# Refining an antibody against a cyanobacterial DUF1257 protein

The target was a DUF1257 domain-containing protein from Cyanobacteriota, possibly one domain of a longer chain. Its binding site comprised the N-terminal segment and first strand, neighbouring strands, and an adjoining helical surface.

Target sequence: MSHFSTLRTKISNAEILKTSLSDLGLTVKTNADVRGYNGQRLRADIVAQLEGEYDLGWSENSDGTYDLIADLWGVAKKHNQTELINSINQKYAVNKTLAEAKQRGLENANVKLVVQ

Starting antibody Fv: VH: QVQLVQSGAEVKKPGSSVKVSCKASGGSISDLQISWVRQAPGQGLEWMGWILARRGIINYAQKFQGRVIITADESSNTAYMELNSLKSEDTAVYYCAKNEELELELGGVDSGGAMDIWGQGTMVTVSS VL: DIVLTQTPLSLPVSLGDQASISCRSSQSLLFFGYINFLHWYLQKPGQSPKLLIYKASDRASGVPDRFSGSGSGTDFTLKISRVEAEDLGVYFCSQSVYPSQITFGAGTKLELK

Computed backbone of the complex, before any changes:
């Protein structure tokens, strides 16, 4: 019996996602299997390895966004999957905002130097 | 708008198999989450499984595990449901339907799960 | 599996009546902390089911505002403020909390007295 499902996400930056997962203390793998029910596995681009027998995975769509792929029923056995997913999404949003602010600062500095 | 059109009615003998088709228009079958639901005469609705082809994910209801095969063919933009080892109690109308996908937004999960577009149904009669 | 119990199974009405249909779940349908994965469908005779209400209270596109859904967790209600002839048929609740466990209630037949 397969229990894998997907959530479409607004995540489009793999490096920020990996950083966000590491910031939350999760073990991150790339191009690896997501563990599911009864030993089932599904390949994903980015995998957060969870305590227990289940993982969270992310795979890129053709439009550059990522689907979240998991056996959410299995994840729920040892985790509050809602809090976990929300924490990851929130950390990603914070890290994206910080990256944007840093880039705007560098762009403003470069403009000053060119005008001089 | 997405539309789903199913193959015609079938009469089958016990022990045989049936394969019902569900052709999509207005969207790519690989991007649609397609459920199969059946309804025996005078009875309620029974979910059989769904497929999301772009991720290679198929989920079957426990009751049908091992008897049902759900597939999709991108070149014909068509999903299929095959039910094996037919019995008289498998006599039903078989529907395909598009599920809403779950979406994760900044504020949390935004939607999902409802079957918002249905095919017209395919009557399958199993009799000797 | 999550079991949905609808009451009543048959609801005779006169046109213009208010109607109320209950759906009770064996488990909470609240998931992600705030979404009730409970949906309502209408099946008219000889037709495919049609989505009326999703996420307990949201009307699907083109559904008149005389239909309203309410409830949370395990107890849900569909109300029709003024029954019209086109509303006759069988109403099903359905839950979609987990990907391998979509289930339906047994149905409530809304019919003329």
């Amino acid at each position: 019996m397969s229990h894998f499902s997907t959530l479409r996400t607004k995540i489009s930056n793999a490096e920020i996602l990996k950083t966000s997962l590491s910031d939350l203390g999760l073990t991150v793998k790339t191009n690896a299997d997501v563990r599911g029910y009864n030993g089932q596995r599904l390949r994903a681009d980015i995998v957060a390895q969870l305590e227990g027998e289940y993982d969270l995975g992310w795979s890129e769509n053709s439009d550059g966004t990522y689907d979240l792929i998991a056996d959410l029923w299995g994840v729920a056995k040892k985790h509050n999957q809602t809090e976990l997913i929300n924490s990851i999404n929130q950390k990603y949003a914070v890290n994206k905002t910080l990256a944007e602010a840093k880039q705007r600062g560098l762009e403003n500095a470069n403009v000053k130097l060119v005008v001089q | 708008q997405v539309q789903l059109v199913q193959s015609g009615a079938e009469v089958k003998k016990p022990g045989s198999s049936v394969k019902v088709s569900c052709k999509a228009s207005g969207g790519s079958i690989s991007d649609l989450q397609i459920s199969w639901v059946r309804q025996a005469p005078g009875q309620g609705l029974e979910w059989m499984g769904w497929i999301l082809a772009r991720r290679g994910i198929i989920n079957y209801a426990q009751k049908f595990q091992g008897r049902v095969i759900i597939t999709a063919d991108e070149s014909s933009n068509t999903a299929y449901m095959e039910l094996n080892s037919l019995k008289s109690e498998d006599t039903a109308v078989y529907y395909c339907a598009k599920n809403e996908e779950l979406e994760l937004e900044l504020g949390g999960v935004d939607s999902g799960g409802a079957m918002d577009i249905w095919g017209q149904g395919t009557m399958v009669t199993v009799s000797s | 599996d999550i079991v949905l119990t609808q009451t009543p199974l048959s609801l005779p009405v006169s046109l213009g009546d208010q109607a109320s249909i209950s759906c009770r779940s064996s488990q909470s349908l609240l998931f992600f902390g705030y979404i009730n994965f409970l949906h309502w469908y209408l099946q008219k005779p000889g037709q495919s089911p049609k989505l009326l209400i999703y996420k307990a209270s949201d009307r699907a596109s083109g559904v008149p505002d005389r239909f309203s859904g309410s409830g949370s967790g395990t107890d849900f209600t569909l109300k029709i403020s003024r029954v019209e002839a086109e509303d006759l048929g069988v109403y099903f609740c359905s839950q979609s909390v987990y990907p391998s466990q979509i289930t339906f209630g047994a149905g409530t037949k809304l019919e003329l007295k």

All structures and binding outcomes here were estimated computationally, and none was measured. Antibody residues carry H: for the heavy chain or L: for the light chain, target residues have no prefix, and numbering is sequential along each chain. Each mutant was built on and compared with the template, the best design so far. Edits came in pairs, so their individual contributions could only be inferred.

## H:Glu105Leu and H:Val109Ile

What these CDR-H3 edits did to predicted binding was strengthen it. H:Leu105 lay against Lys10 as the glutamate had, and kept the backbone hydrogen bond to Asn89, which needs no particular side chain. H:Val109 had grazed Leu7, whereas the isoleucine found no steady partner.

Nearby, H:Glu101 gained a salt bridge with Arg8, so the benefit may have been indirect. This mutant became the template.

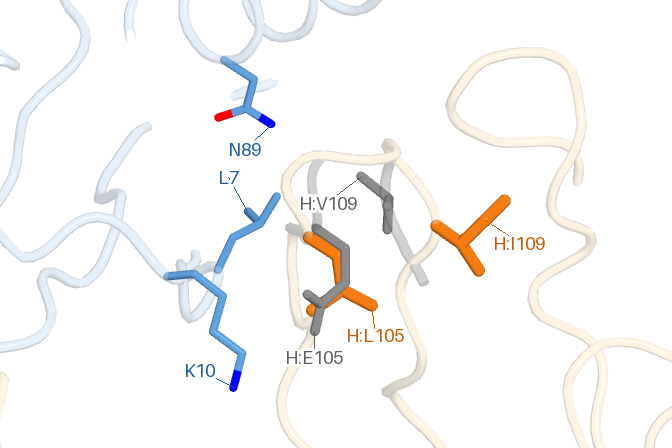
H:Glu105Leu and H:Val109Ile are shown with Leu7, Lys10 and Asn89, with old side chains gray, new ones orange and target residues blue. These views use one predicted model apiece and draw its polar contacts as dashes; the text follows the consensus of the predictions, so the two can differ.

## H:Ile57Ser and H:Glu103Arg

Seemingly, this variant's predicted affinity was far lower than the template's. In CDR-H2, H:Ile57 had rested on Leu42, but the small, polar serine made no lasting contact. In CDR-H3, H:Glu103 had packed against Arg8 and formed a salt bridge with Lys10, while arginine only brushed Arg8.

Losing hydrophobic contact and bringing positive charge toward two basic residues could both have hurt. Neither edit was kept.

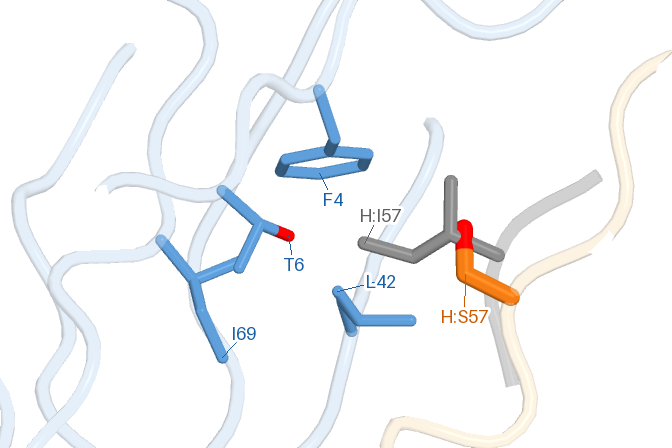
H:Ile57Ser is shown with Phe4, Thr6, Leu42 and Ile69.

## H:Leu106Glu and L:Ser100His

With these edits installed, the antibody proved a superior binder in the model. H:106 in CDR-H3 only skimmed Asn89 with either side chain, and L:100 in CDR-L3 met His3 both before and after.

Histidine may have offered His3 a broader surface, and glutamate may have suited a largely exposed position, but the contacts did not explain the gain. Both edits entered the template.

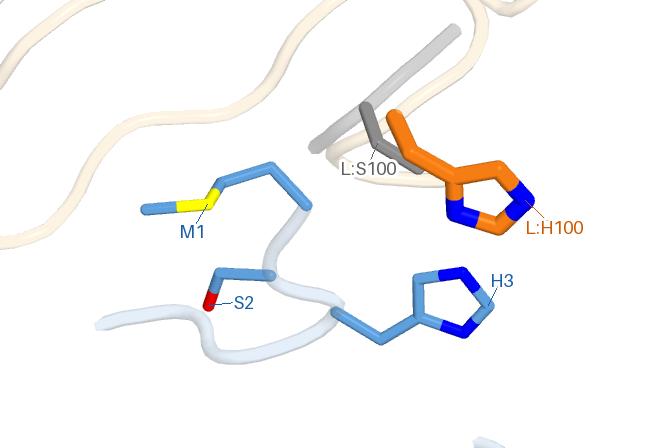
L:Ser100His is shown with Met1, Ser2 and His3.

## H:Arg55Ile and L:Tyr98Phe

Predicted binding under these edits was severely impaired. H:Arg55 in CDR-H2 had formed a salt bridge with Asp67 and a hydrogen bond to the Glu60 backbone. Isoleucine settled against Thr6, Leu42 and Ile69 but could make neither polar interaction. The bridge between H:Glu101 and Arg8 also disappeared.

In CDR-L3, L:Phe98 stayed on Trp73 as tyrosine had, making the lost arginine the likelier cause. The template was retained.

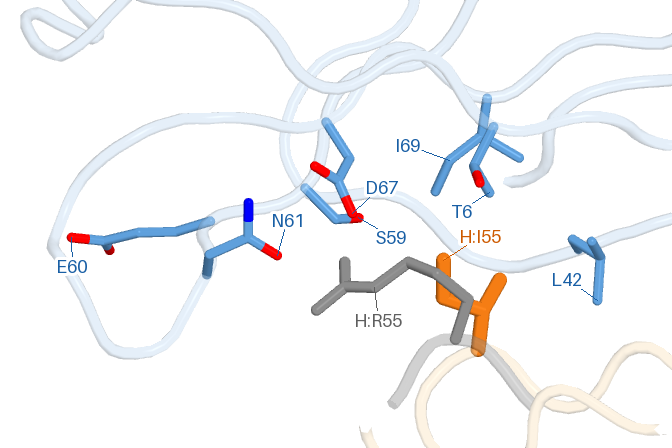
H:Arg55Ile is shown with Thr6, Leu42, Ser59, Glu60, Asn61, Asp67 and Ile69.

## H:Leu105Ile and L:Phe31Leu

These edits left the antibody's modelled hold on the target about as it was. H:Ile105 preserved the backbone hydrogen bond to Asn89, and L:Leu31 in CDR-L1 took over the phenylalanine's contact with Trp73.

Both positions apparently tolerated another hydrophobic side chain. With no clear gain, the edits were set aside.

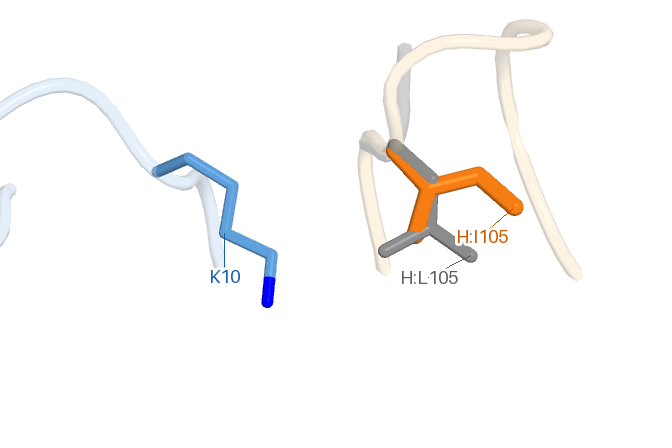
H:Leu105Ile is shown with Lys10.

## H:Leu52His and H:Arg54Asp

What these CDR-H2 edits did to computed binding was weaken it greatly. H:His52 remained against Thr6, as leucine had been. H:Arg54, though close to the like-charged Arg8, had supplied a salt bridge to Asp67 and a hydrogen bond to Asn61. Aspartate made no steady contact, and neighbouring H:Arg55 lost its bond to the Glu60 backbone.

A short, acidic side chain was probably a poor match for Asp67. The mutant was discarded.

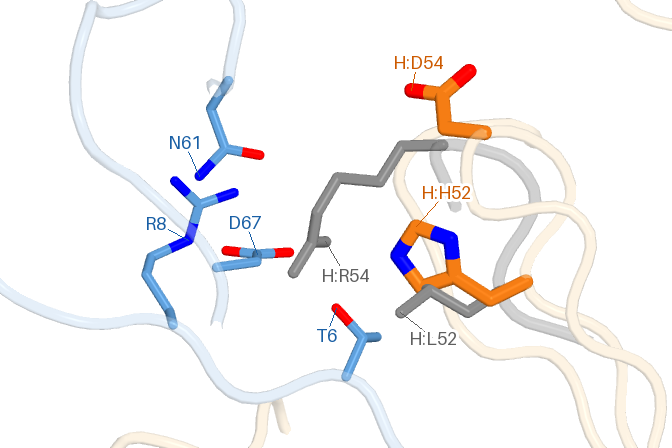
H:Arg54Asp and H:Leu52His are shown with Thr6, Arg8, Asn61 and Asp67.

## H:Arg54Phe and L:Tyr98Asp

This variant's expected affinity fell far below the template's. H:Phe54 merely grazed Asn61, giving up the arginine's hydrogen bond and its salt bridge to Asp67. L:Asp98 still met Trp73, but with a charged group replacing an aromatic ring. The H:Leu105 backbone bond to Asn89 was lost too.

Neither an acidic nor an aromatic residue had reproduced the interactions of H:Arg54, suggesting that its charge and reach mattered, although both came with a second edit. The template stood.

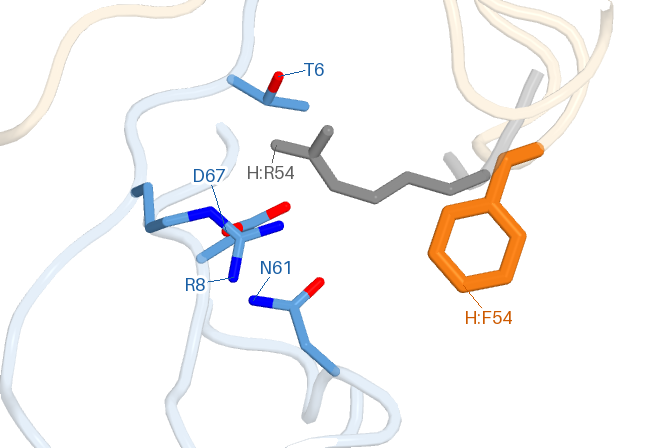
H:Arg54Phe is shown with Thr6, Arg8, Asn61 and Asp67.

## H:Leu105Tyr and L:Phe32Met

With these edits in place, the antibody was predicted to be an inferior binder. H:Tyr105 kept the backbone bond to Asn89. In CDR-L1, L:Phe32 had touched Leu72 and Thr82, whereas methionine touched Gln81 and Thr82. H:Glu101 also stopped packing against Arg8.

The flexible methionine may have covered hydrophobic Leu72 less well, or the bulky tyrosine may have disturbed CDR-H3. Neither was carried forward.

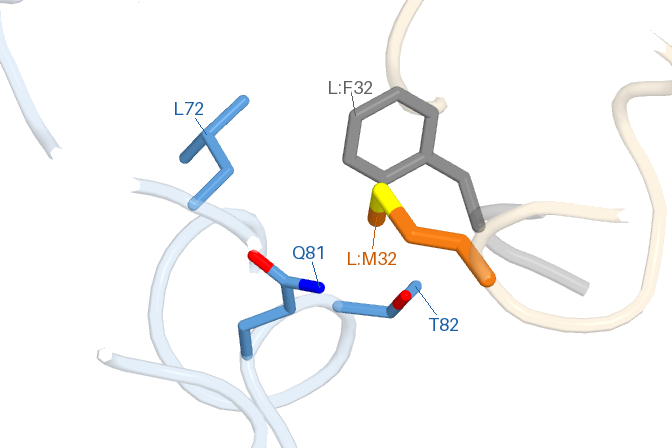
L:Phe32Met is shown with Leu72, Gln81 and Thr82.

## H:Leu102Gln and L:Tyr98Asn

Modelled binding was impaired by this pair. H:Gln102 in CDR-H3 retained the leucine's contact with Leu7 and its backbone pairing with Arg8, and L:Asn98 remained against Trp73. However, H:Leu104 and H:Leu105 lost their contacts with Asn89, and L:Pro99 left His3.

Both edits put polar amides against hydrophobic partners, which plausibly unsettled the surrounding loops. The template was unchanged.

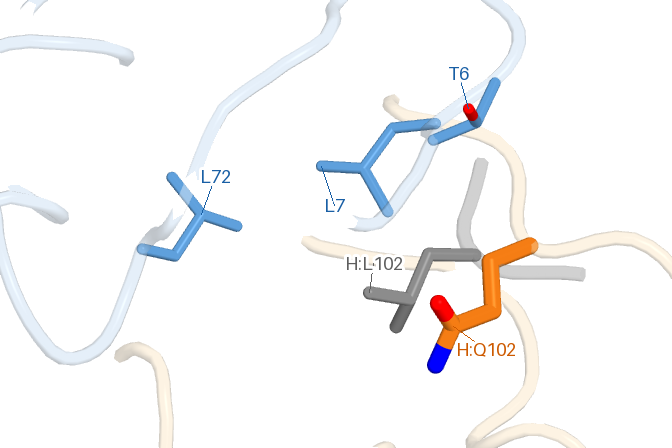
H:Leu102Gln is shown with Thr6, Leu7 and Leu72.

## H:Glu101Asp and L:Pro99Gly

These edits left the predicted hold looser than the template's. H:Asp101, though shorter, maintained the salt bridge with Arg8. L:Pro99 in CDR-L3 had nestled against His3, Phe4 and Trp73, whereas glycine only brushed Ser5. The H:Leu105 backbone bond to Asn89 also went.

Removing proline probably cost both packing surface and loop rigidity. This mutant was dropped.

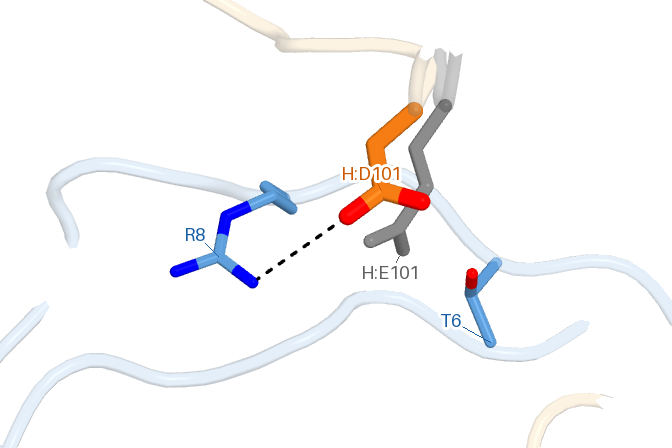
H:Glu101Asp is shown with Thr6 and Arg8.

## H:Leu52Thr and H:Glu103Trp

What this pair did to expected binding was strengthen it. H:Thr52 preserved the contact with Thr6. H:Glu103 had only slight contact with Arg8 in this template, but tryptophan lay against both Arg8 and Lys10. H:Arg54 gained packing against Arg8 as well.

A broad indole ring can cover the aliphatic stems of basic side chains and interact favorably with their charges, a plausible source of the gain. This mutant became the template.

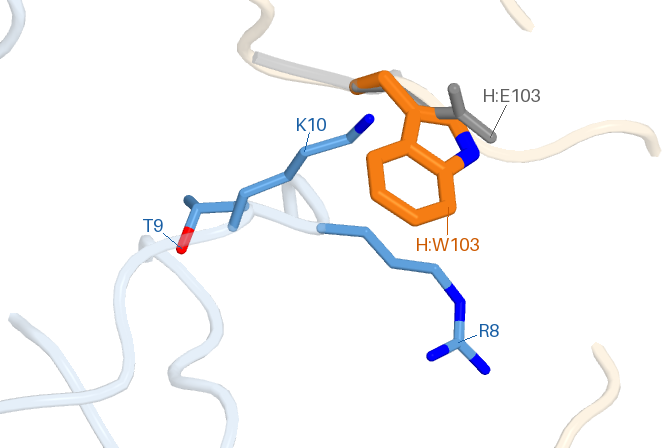
H:Glu103Trp is shown with Arg8, Thr9 and Lys10.

## H:Leu102Gly and H:Ser111Ile

This variant's computed affinity appeared about the same as the template's. H:Gly102 kept the backbone pairing with Arg8 but lost the leucine's contact with Leu7, from which H:Ile109 also withdrew. Further along CDR-H3, H:Ile111 lightly touched Leu7 and Leu72, where serine had made no steady contact.

Either the isoleucine compensated, or the backbone mattered more than the side chain at H:102. The edits were not adopted.

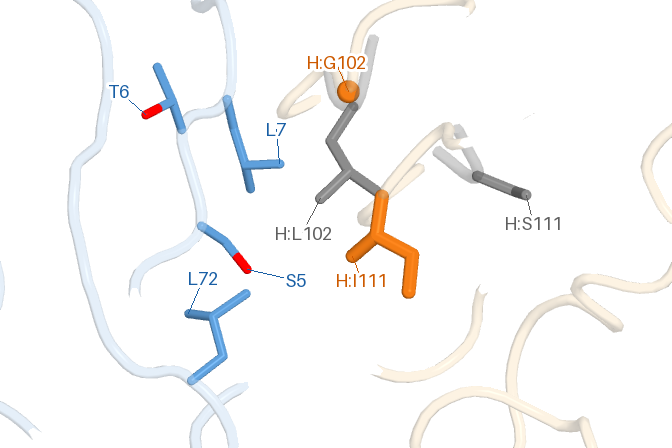
H:Leu102Gly and H:Ser111Ile are shown with Ser5, Thr6, Leu7 and Leu72.

## H:Glu106Lys and L:Pro99Lys

With these lysines installed, the antibody proved a far inferior binder in the model. H:Glu106 had been at the fringe near Asn89, and L:Pro99 had fitted against His3 and Phe4. The mutant could not be placed reliably on the target, so its new contacts were unknown.

A long, charged residue may have been hard to accommodate in the proline's place, and added positive charge may have suited this partly basic site poorly. The template was kept.

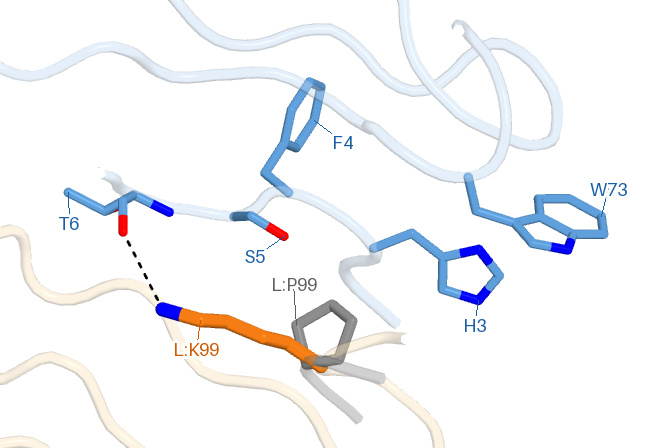
L:Pro99Lys is shown with His3, Phe4, Ser5, Thr6 and Trp73.

## H:Ile58Leu and H:Trp103Thr

Predicted binding under these edits was impaired. H:58 in CDR-H2 barely reached Ser2 with either side chain, although neighbouring H:Asn59 lost its hydrogen bond to the Ser2 backbone. H:Thr103 still met Arg8 but, unlike tryptophan, did not extend to Lys10.

This was consistent with a benefit from a large ring at H:103. Neither edit was retained.

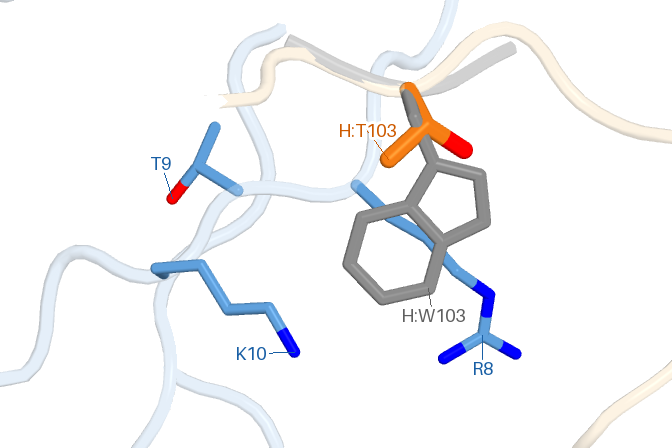
H:Trp103Thr is shown with Arg8, Thr9 and Lys10.

## The resulting design

The best design carried H:Leu52Thr, H:Glu103Trp, H:Glu105Leu, H:Leu106Glu, H:Val109Ile and L:Ser100His. It was predicted to bind far better than the starting antibody, with a confidently modelled interface.

Final sequence: VH: QVQLVQSGAEVKKPGSSVKVSCKASGGSISDLQISWVRQAPGQGLEWMGWITARRGIINYAQKFQGRVIITADESSNTAYMELNSLKSEDTAVYYCAKNEELWLLEGGIDSGGAMDIWGQGTMVTVSS VL: DIVLTQTPLSLPVSLGDQASISCRSSQSLLFFGYINFLHWYLQKPGQSPKLLIYKASDRASGVPDRFSGSGSGTDFTLKISRVEAEDLGVYFCSQSVYPHQITFGAGTKLELK

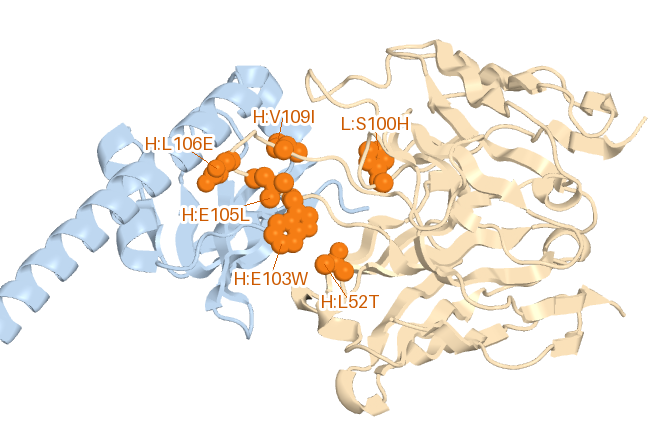
The whole final complex is shown with the target pale blue, the antibody pale orange and the side chains that differ from the start as orange spheres.

## What this target wanted from a binder

The predictions favored arginines at H:54 and H:55, addressing Asp67, Asn61 and the Glu60 backbone, with hydrophobic H:Ile57 against Leu42 and Ile69. Along the first strand, they favored an acid at H:101 for Arg8, backbone pairing with Arg8 through H:102 and H:104, and tryptophan at H:103 across Arg8 and Lys10. At H:105, leucine and isoleucine appeared comparable.

On the light chain, they favored a hydrophobic residue at L:31 and an aromatic one at L:98 against Trp73, phenylalanine at L:32 near Leu72, and proline at L:99 against His3 and Phe4. L:His100 and H:Glu106 were favored together, for unclear reasons.

Within the limits of paired edits, the predictions argued against replacing either CDR-H2 arginine, adding positive charge in CDR-H3, placing small polar residues at H:57 or L:98, and removing L:Pro99.